# Reading an antibody interface with a bacterial DUF5678 protein

The target is a bacterial DUF5678 domain-containing protein, possibly just one domain of it. Its site combines a loop near the N-terminus, the helix that follows, and a strand with the loop leading into it.

Target sequence: MTSSTTASEWTSADSARAQQIWDEYLRSHDVSQQQGQAVGIDPVTGHVWFGRTALDIRKQMQAAGDAVPLFFLRVGQDHYLRKGGRR

Starting antibody Fv: VH: QVQLVQSGAEVKKPGSSVKVSCKASGGSSDNILIHWVRQAPGQGLEYLGYIIPDQDYSNYNEKFKGRVTITADKSTSTAYMELSSLRSEDTAVYYCARDVNPYLPSGFAYWGQGTMVTVSS VL: DVVMTQSPLSLPVTLGQPASISCRSSQSVLFDDTDTFLYWFQQRPGQSPRRLIYKASNRASGVPDRFSGSGSGTDFTLKISRVEAEDVGVYYCMQDMHAPPTFGQGTKLEIK

Co-folded model of the target and the binder:
């Protein structure tokens, strides 16, 4: 038996979990210096990545040998995420 | 307004491959998955896999791993689904689908018109 | 995989009468006591699927208010308060809580 591949199967639950991780991060960290930066969130491990752009974050991940998908947002974008932002 | 336009119908022989395109226009691409779903004649819907074009990351329903490849070309806003080693049971309409909300996708809001793939000898 | 079971599979209805379609999931599709990742689609003859309901009870844009969704956990219902001729087609439920997304078998609505 190989290990589970749950990290590779993205559903709406992964997006929701990424938002929970970001909410918790904001409760324990001051991000005022990162206003407007891109944030990449790994819903499986809970890692939070920062960069100028999503591309910059992907480059950091590739350098660390990591290729998992992330949920991207920008610091200060809380309004859309909390209100559901859907139609 | 998001629109998804797919390539035309295909007739293929068993053992060959098919590549279906899905061109997206309108809407944001942030956190958006392009899903692929098929429907055999007179049957229900079956999920194939997805791509996150912004991240060039794709994954597949385990049932189709080894035969399906999903890619995207960001410069043309087009996703592709390729199915190899075709069999007669792969005869189906192939759909692409996506969401409207770039921040919290809410499930298959827009669908392409479908691409009929017929596999016959 | 999560199994989605619809009933009935065939639903003949008189014009102007209500219709009700049941969908049951083999696992809960409720996320963290907040969102229910359960969806309903309509497929008219010869057309692509069209989303009617998202997150169990929210009507998608452009969908008439005669359509409504309800339910919780594992039991869900799509209702049409007064069936019109344009409602003929096949209706599918889908879950997107657990990978992979899975669909019900479909319910074919016909006018009798």
């Amino acid at each position: 038996m190989t290990s589970s591949t749950t990290a590779s199967e993205w559903t709406s639950a992964d997006s929701a979990r990424a938002q929970q991780i970001w909410d918790e991060y904001l409760r324990s960290h001051d991000v005022s210096q990162q206003q407007g930066q891109a944030v990449g969130i790994d819903p499986v491990t809970g890692h939070v990545w920062f960069g100028r752009t999503a591309l910059d974050i992907r480059k950091q991940m590739q350098a660390a040998g990591d290729a998992v998908p992330l949920f991207f947002l920008r610091v200060g974008q809380d309004h859309y995420l909390r209100k559901g932002g859907r139609r | 307004q998001v629109q998804l336009v797919q390539s035309g119908a295909e007739v293929k022989k068993p053992g060959s491959s098919v590549k279906v395109s899905c061109k997206a226009s309108g809407g944001s691409s942030d956190n958006i998955l392009i899903h692929w779903v098929r429907q055999a004649p007179g049957q229900g819907l079956e999920y194939l896999g997805y791509i996150i074009p912004d991240q060039d990351y794709s994954n597949y329903n385990e049932k189709f791993k080894g035969r399906v490849t999903i890619t995207a070309d960001k410069s043309t806003s087009t996703a592709y689904m390729e199915l190899s080693s075709l069999r007669s049971e792969d005869t189906a309409v192939y759909y692409c689908a996506r969401d409207v909300n770039p921040y919290l996708p809410s499930g298959f809001a827009y669908w392409g018109q479908g691409t009929m793939v017929t596999v016959s000898s | 995989d999560v199994v989605m079971t619809q009933s009935p599979l065939s639903l003949p209805v008189t014009l102007g009468q209500p219709a009700s379609i049941s969908c049951r999931s083999s696992q809960s599709v409720l996320f963290d006591d907040t969102d229910t990742f359960l969806y309903w689609f309509q497929q008219r003859p010869g057309q692509s699927p069209r989303r009617l309901i998202y997150k169990a009870s929210n009507r998608a844009s452009g969908v008439p208010d005669r359509f409504s969704g309800s339910g919780s956990g594992t039991d869900f219902t799509l209702k049409i308060s007064r069936v019109e001729a344009e409602d003929v087609g096949v209706y599918y439920c889908m879950q997107d809580m657990h990978a992979p997304p899975t669909f019900g078998q479909g319910t074919k609505l016909e006018i009798k």

Every structure and outcome here is a computational prediction, with no experiment behind it. Numbering is sequential along each chain, not by an antibody scheme.

Initially, the light chain covers the target helix from Ser12 to Gln20, while the heavy chain meets target Ser8, Trp10 and the stretch from Pro69 to Phe72. Each round modifies the template, the best design so far, and substitutions carry forward only when predicted binding improves.

## Round 1

What happens with isoleucine in place of heavy-chain Leu104 and proline in place of light-chain Phe37?

Prediction: Computed binding is reduced, and the antibody cannot be placed reliably. Phe37 normally rests against target Ser12, Ala13 and Ala16, while Leu104 has no steady contact. Losing the ring is a plausible cause, but the two effects are not separated.

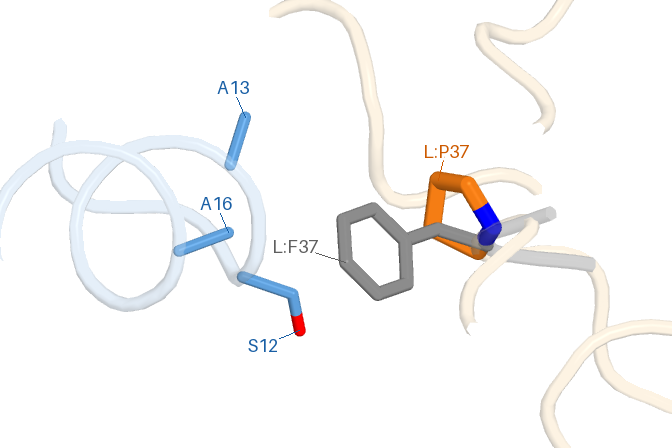
Proline (orange) in place of light-chain Phe37 (gray), overlaid on the earlier pose, with target Ser12, Ala13 and Ala16 (blue). Only one of the repeated predictions is pictured each time, with dashes for its possible hydrogen bonds; the description keeps to bonds found in a majority of the models.

## Round 2

What does methionine in place of heavy-chain Pro102 do in CDR-H3?

Prediction: Modelled binding improves, and this becomes the template. Proline has no steady contact, whereas methionine lies against target Trp10 and Phe71 and hydrogen-bonds through its backbone to target Ser15. The pose shifts, and heavy-chain Tyr103 gains a hydrogen bond to the target Phe72 backbone. A flexible, nonpolar side chain probably suits this aromatic patch.

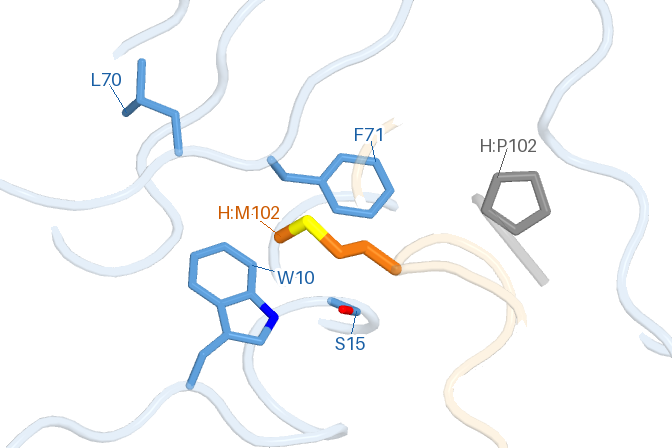
Methionine in place of heavy-chain Pro102, with the old binder overlaid on the new pose, beside target Trp10, Ser15 and Phe71.

## Round 3

Does leucine in place of light-chain Val29 matter?

Prediction: Computed binding is essentially unchanged. Neither residue at this CDR-L1 position consistently reaches the target, although light-chain Met97 loses a backbone hydrogen bond to target Thr11.

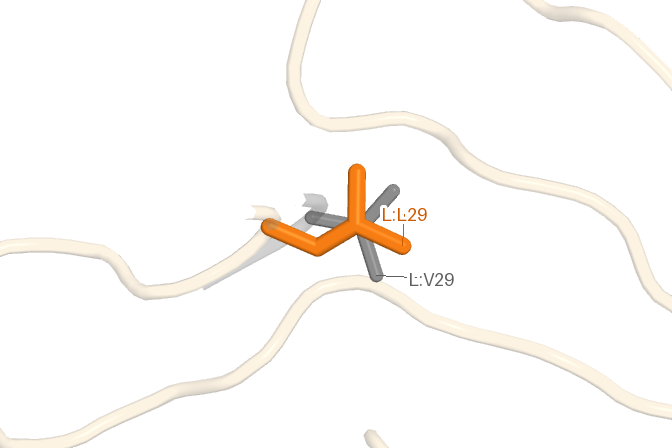
Leucine in place of light-chain Val29, with no target residue close enough to draw.

## Round 4

How about phenylalanine in place of heavy-chain Tyr50, in CDR-H2?

Prediction: Expected binding stays about the same. Removing the hydroxyl costs a hydrogen bond to the target Trp10 backbone and contact with target Glu9, but the ring still meets Trp10. New hydrogen bonds from heavy-chain Tyr57 to the target backbone at Ala7 and Ser8 may compensate.

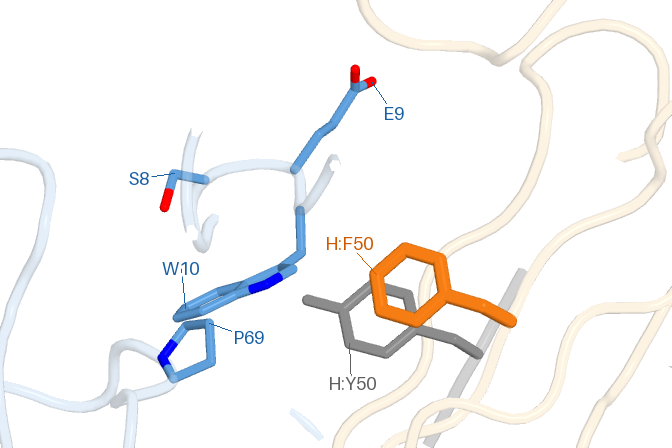
Phenylalanine in place of heavy-chain Tyr50, near target Ser8, Glu9, Trp10 and Pro69.

## Round 5

What follows from serine in place of light-chain Phe37?

Prediction: Modelled binding is greatly reduced, and no dependable pose emerges. Small, polar serine probably cannot cover target Ser12, Ala13 and Ala16 as the CDR-L1 ring does.

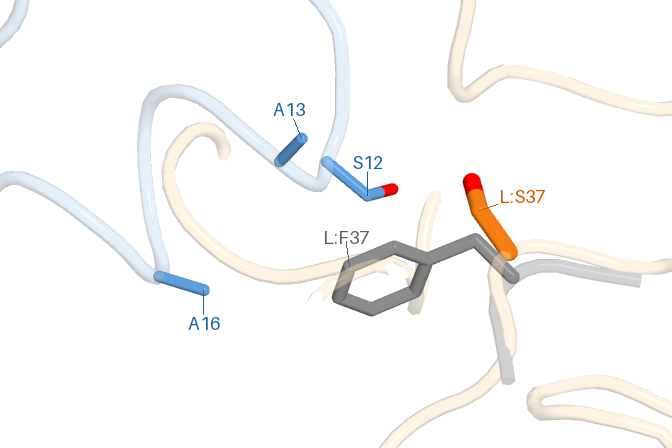
Serine in place of light-chain Phe37, overlaid on the earlier pose, beside target Ser12, Ala13 and Ala16.

## Round 6

In CDR-L3, what comes of leucine in place of light-chain Asp96?

Prediction: Computed binding falls sharply, leaving the pose uncertain. Aspartate sits against target Thr11 and Ser12, hydrogen-bonding to the backbone and side chain of Ser12. The start of a helix commonly welcomes hydrogen-bond acceptors, so leucine's lack of a side-chain acceptor is the likely problem.

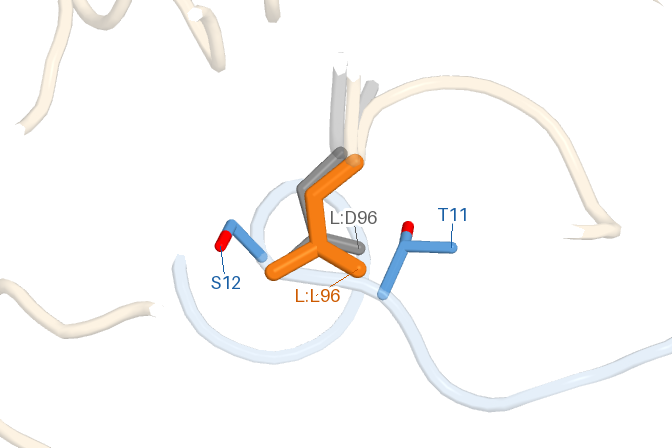
Leucine in place of light-chain Asp96, overlaid on the earlier pose, with target Thr11 and Ser12.

## Round 7

What if phenylalanine in place of heavy-chain Tyr103 accompanies asparagine in place of light-chain Asp96?

Prediction: Expected binding is greatly reduced, with no trustworthy pose. In the template, Tyr103 lies along target Phe71 to Leu73 and hydrogen-bonds to the Phe72 backbone, while Asp96 holds target Ser12. Removing a hydroxyl and a charge may disturb both patches, but neither substitution can be blamed alone.

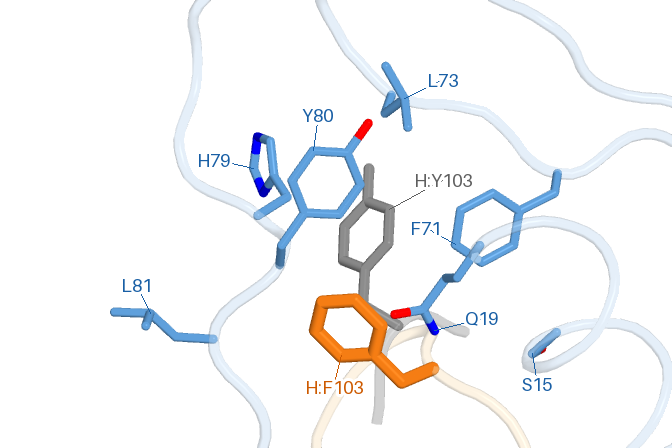
Phenylalanine in place of heavy-chain Tyr103, overlaid on the earlier pose, near target Gln19, Phe71 and Leu73.

## Round 8

How does isoleucine fare in place of light-chain Phe37?

Prediction: There is a large reduction in modelled binding, and the placement is unreliable. Isoleucine is hydrophobic, yet that appears insufficient. Taken with serine and proline, it suggests that the small side chains of target Ser12, Ala13 and Ala16 favor a broad, flat ring.

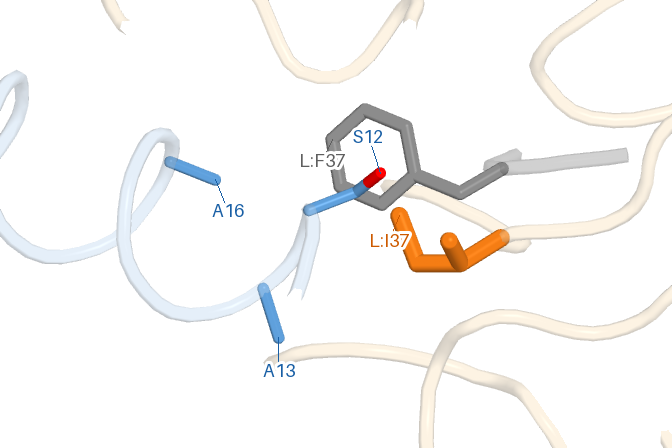
Isoleucine in place of light-chain Phe37, beside target Ser12, Ala13 and Ala16.

## Round 9

What about isoleucine in place of both heavy-chain Pro105 and light-chain Pro101?

Prediction: Computed binding is improved, and both substitutions join the template. Heavy-chain Pro105 contacts only target Ser12, whereas isoleucine also reaches Ser15 and Ala16 on that helix. Light-chain Ile101 grazes target Glu9, where proline has no steady contact. Wider helix coverage may help, though the credit belongs to the pair.

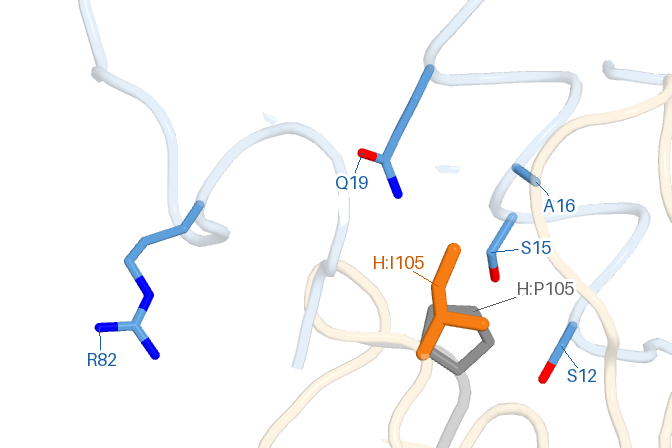
Isoleucine in place of heavy-chain Pro105, with target Ser12, Ser15 and Ala16.

## Round 10

What is the effect of lysine in place of light-chain Pro100?

Prediction: Modelled binding drops steeply. Lysine meets target Glu9 more fully than proline does, but the pose shifts. Light-chain Asp96 loses its contact with target Thr11 and a hydrogen bond to the target Ser12 backbone, and light-chain Met97 loses its bond to Thr11. Proline may be holding CDR-L3 in shape.

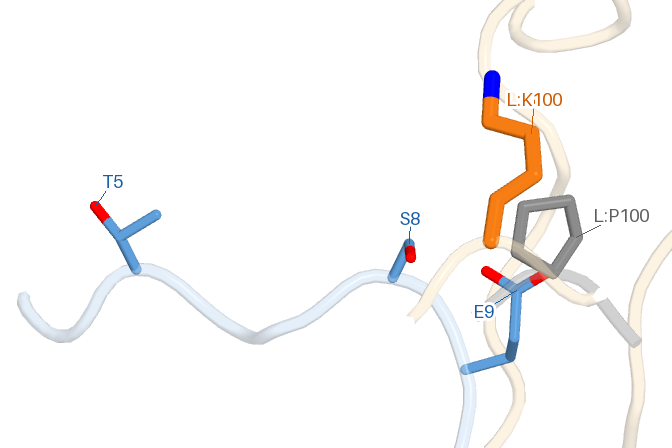
Lysine in place of light-chain Pro100, near target Thr5, Ser8 and Glu9.

## Round 11

How does the design respond to arginine in place of heavy-chain Met102 and phenylalanine in place of heavy-chain Leu104?

Prediction: The pair reduces expected binding. Methionine's packing against target Trp10 and Phe71 gives way to glancing contact with target Phe71 and Phe72, while position 104 trades target Tyr80 for Arg87. A charge may suit the aromatic patch poorly, although either substitution could be responsible.

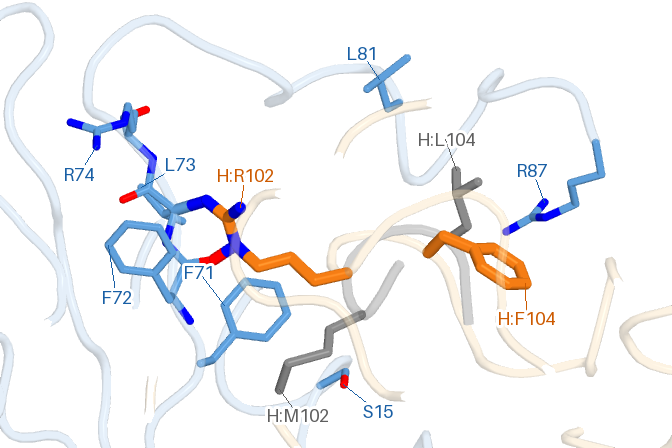
Arginine and phenylalanine in place of heavy-chain Met102 and Leu104, near target Phe71, Phe72 and Arg87.

## Round 12

What results from tyrosine in place of heavy-chain Leu33 with asparagine in place of light-chain Asp96?

Prediction: Computed binding is reduced. Tyrosine keeps the CDR-H1 contact with target Trp10, but the pose shifts and heavy-chain Met102 loses that tryptophan. Asparagine preserves most of aspartate's interactions, apart from a hydrogen bond to the target Ser12 backbone. Either loss could contribute.

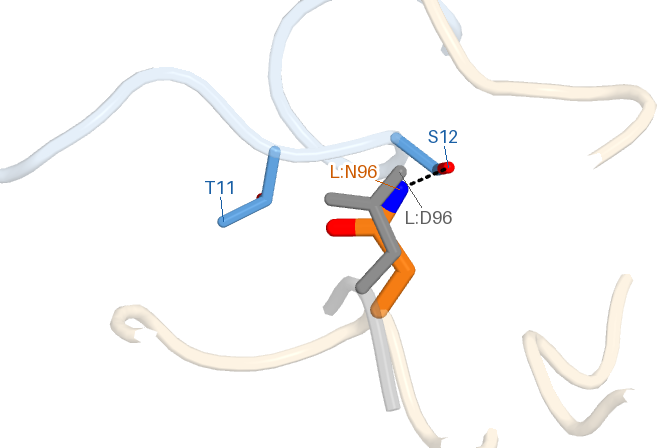
Asparagine in place of light-chain Asp96, beside target Thr11 and Ser12.

## Round 13

And isoleucine in place of heavy-chain Leu104, with asparagine in place of light-chain Asp35?

Prediction: Modelled binding improves, so both are kept. Position 104 moves from target Tyr80 to Lys83, while position 35 has no steady contact before or after. These contacts do not explain the gain.

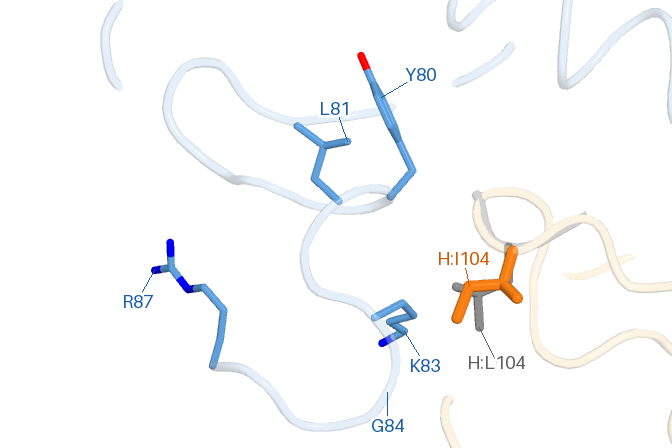
Isoleucine in place of heavy-chain Leu104, near target Tyr80 and Lys83.

## Round 14

What happens in CDR-H2 with threonine in place of heavy-chain Ile52 and asparagine in place of heavy-chain Tyr57?

Prediction: Expected binding is greatly reduced. Position 52 loses its faint contact with target Pro69, while asparagine, like tyrosine, still meets that proline. Smaller, more polar residues may cover it less well, but the contact changes hardly account for so large a drop.

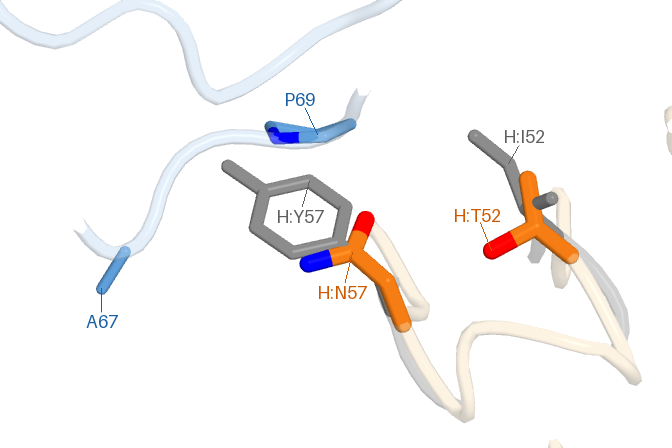
Threonine and asparagine in place of heavy-chain Ile52 and Tyr57, with target Ala67 and Pro69.

## Round 15

Does tyrosine in place of light-chain His98 make a difference?

Prediction: It reduces computed binding. Both rings only brush target Thr11, and light-chain Asp96 exchanges packing against that threonine for a backbone hydrogen bond. The cause remains unclear.

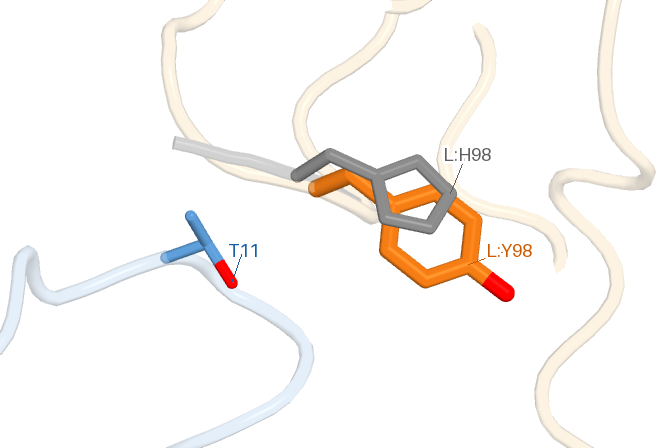
Tyrosine in place of light-chain His98, beside target Thr11.

## Round 16

What should we expect from isoleucine in place of heavy-chain Asp99?

Prediction: Modelled binding is improved, and the substitution enters the template. Neither residue steadily contacts the target. Elsewhere, light-chain Asp96 and Ile101 gain backbone hydrogen bonds to target Thr11 and Glu9, while heavy-chain Asn31 and Tyr103 lose bonds to target Phe72 and Gln19. The benefit may be indirect, perhaps through the shape of CDR-H3.

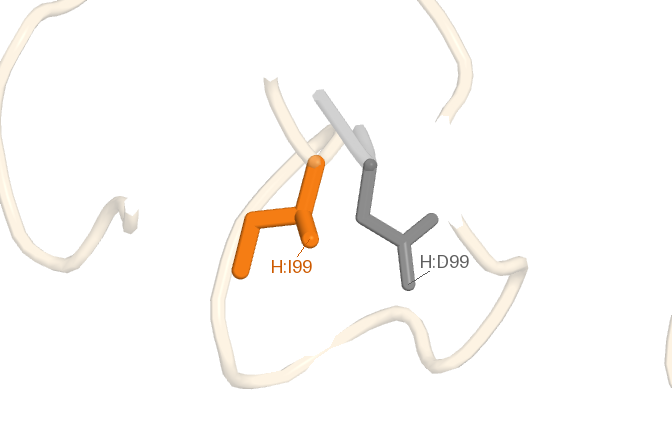
Isoleucine in place of heavy-chain Asp99, with no target residue close enough to draw.

## Round 17

What if leucine in place of heavy-chain Phe108 joins tyrosine in place of light-chain His98?

Prediction: Computed binding is about unchanged. Position 108 still lacks steady contact, and position 98 still skims target Thr11. Both the template and the added substitution differ from round 15, so leucine cannot be said to offset tyrosine.

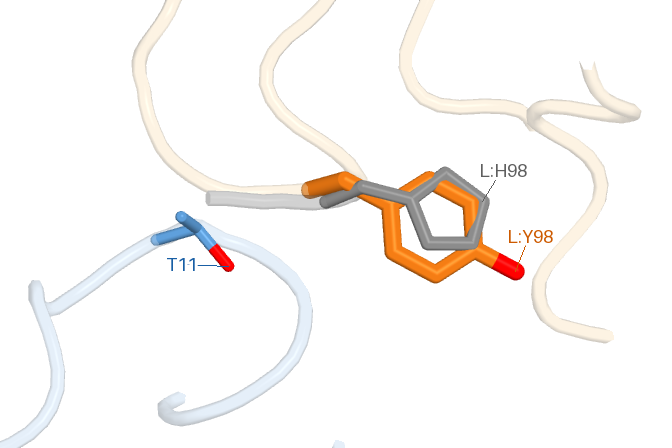
Tyrosine in place of light-chain His98, with target Thr11.

## Round 18

What does glutamate in place of heavy-chain Ser106 do?

Prediction: Expected binding holds level, so serine stays. Glutamate forms a salt bridge with target Arg82, where serine has no steady partner, but light-chain Ile101 loses its hydrogen bond to target Glu9. That loss, or the cost of stripping water from the charges, may cancel the attraction.

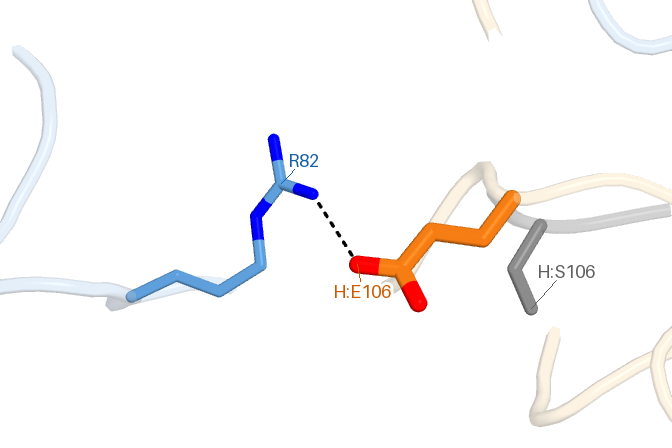
Glutamate in place of heavy-chain Ser106, beside target Arg82.

## What does this target want?

The best design comes from round 16, with predicted binding greatly improved over the start. It carries heavy-chain Ile99, Met102, Ile104 and Ile105, and light-chain Asn35 and Ile101.

Final design: VH: QVQLVQSGAEVKKPGSSVKVSCKASGGSSDNILIHWVRQAPGQGLEYLGYIIPDQDYSNYNEKFKGRVTITADKSTSTAYMELSSLRSEDTAVYYCARIVNMYIISGFAYWGQGTMVTVSS VL: DVVMTQSPLSLPVTLGQPASISCRSSQSVLFDDTNTFLYWFQQRPGQSPRRLIYKASNRASGVPDRFSGSGSGTDFTLKISRVEAEDVGVYYCMQDMHAPITFGQGTKLEIK

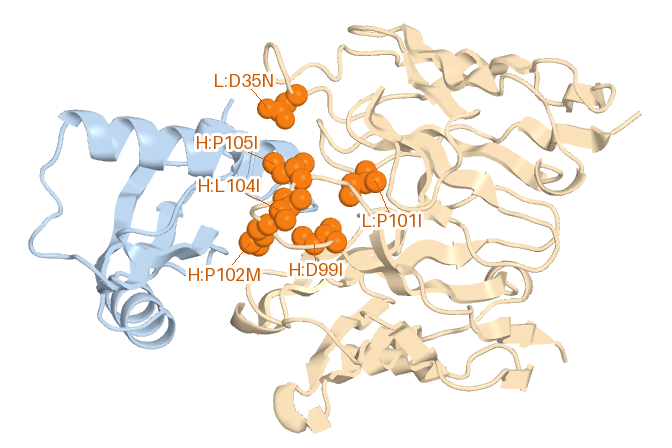
The final complex, with the target pale blue, the binder pale orange and side chains that differ from the start as orange spheres.

Along the target helix, the predictions favor an aromatic ring at light-chain 37 and a hydrogen-bonding aspartate at light-chain 96, facing target Ser12, with proline retained at light-chain 100. Light-chain Phe31 and heavy-chain Ile105 complete the nonpolar cover.

Around target Trp10 and Phe71, they favor flexible, nonpolar methionine at heavy-chain 102, alongside heavy-chain Leu33, Tyr103 and an aromatic residue at 50. Heavy-chain Ile52 and Tyr57 are best retained near target Pro69, and isoleucine is preferred to aspartate at heavy-chain 99 even without direct contact.

The predictions discourage removing the ring at light-chain 37, making light-chain 96 nonpolar, or making the CDR-H2 pair smaller and more polar. None of the variants that add a charged side chain improves predicted binding, even when a salt bridge forms.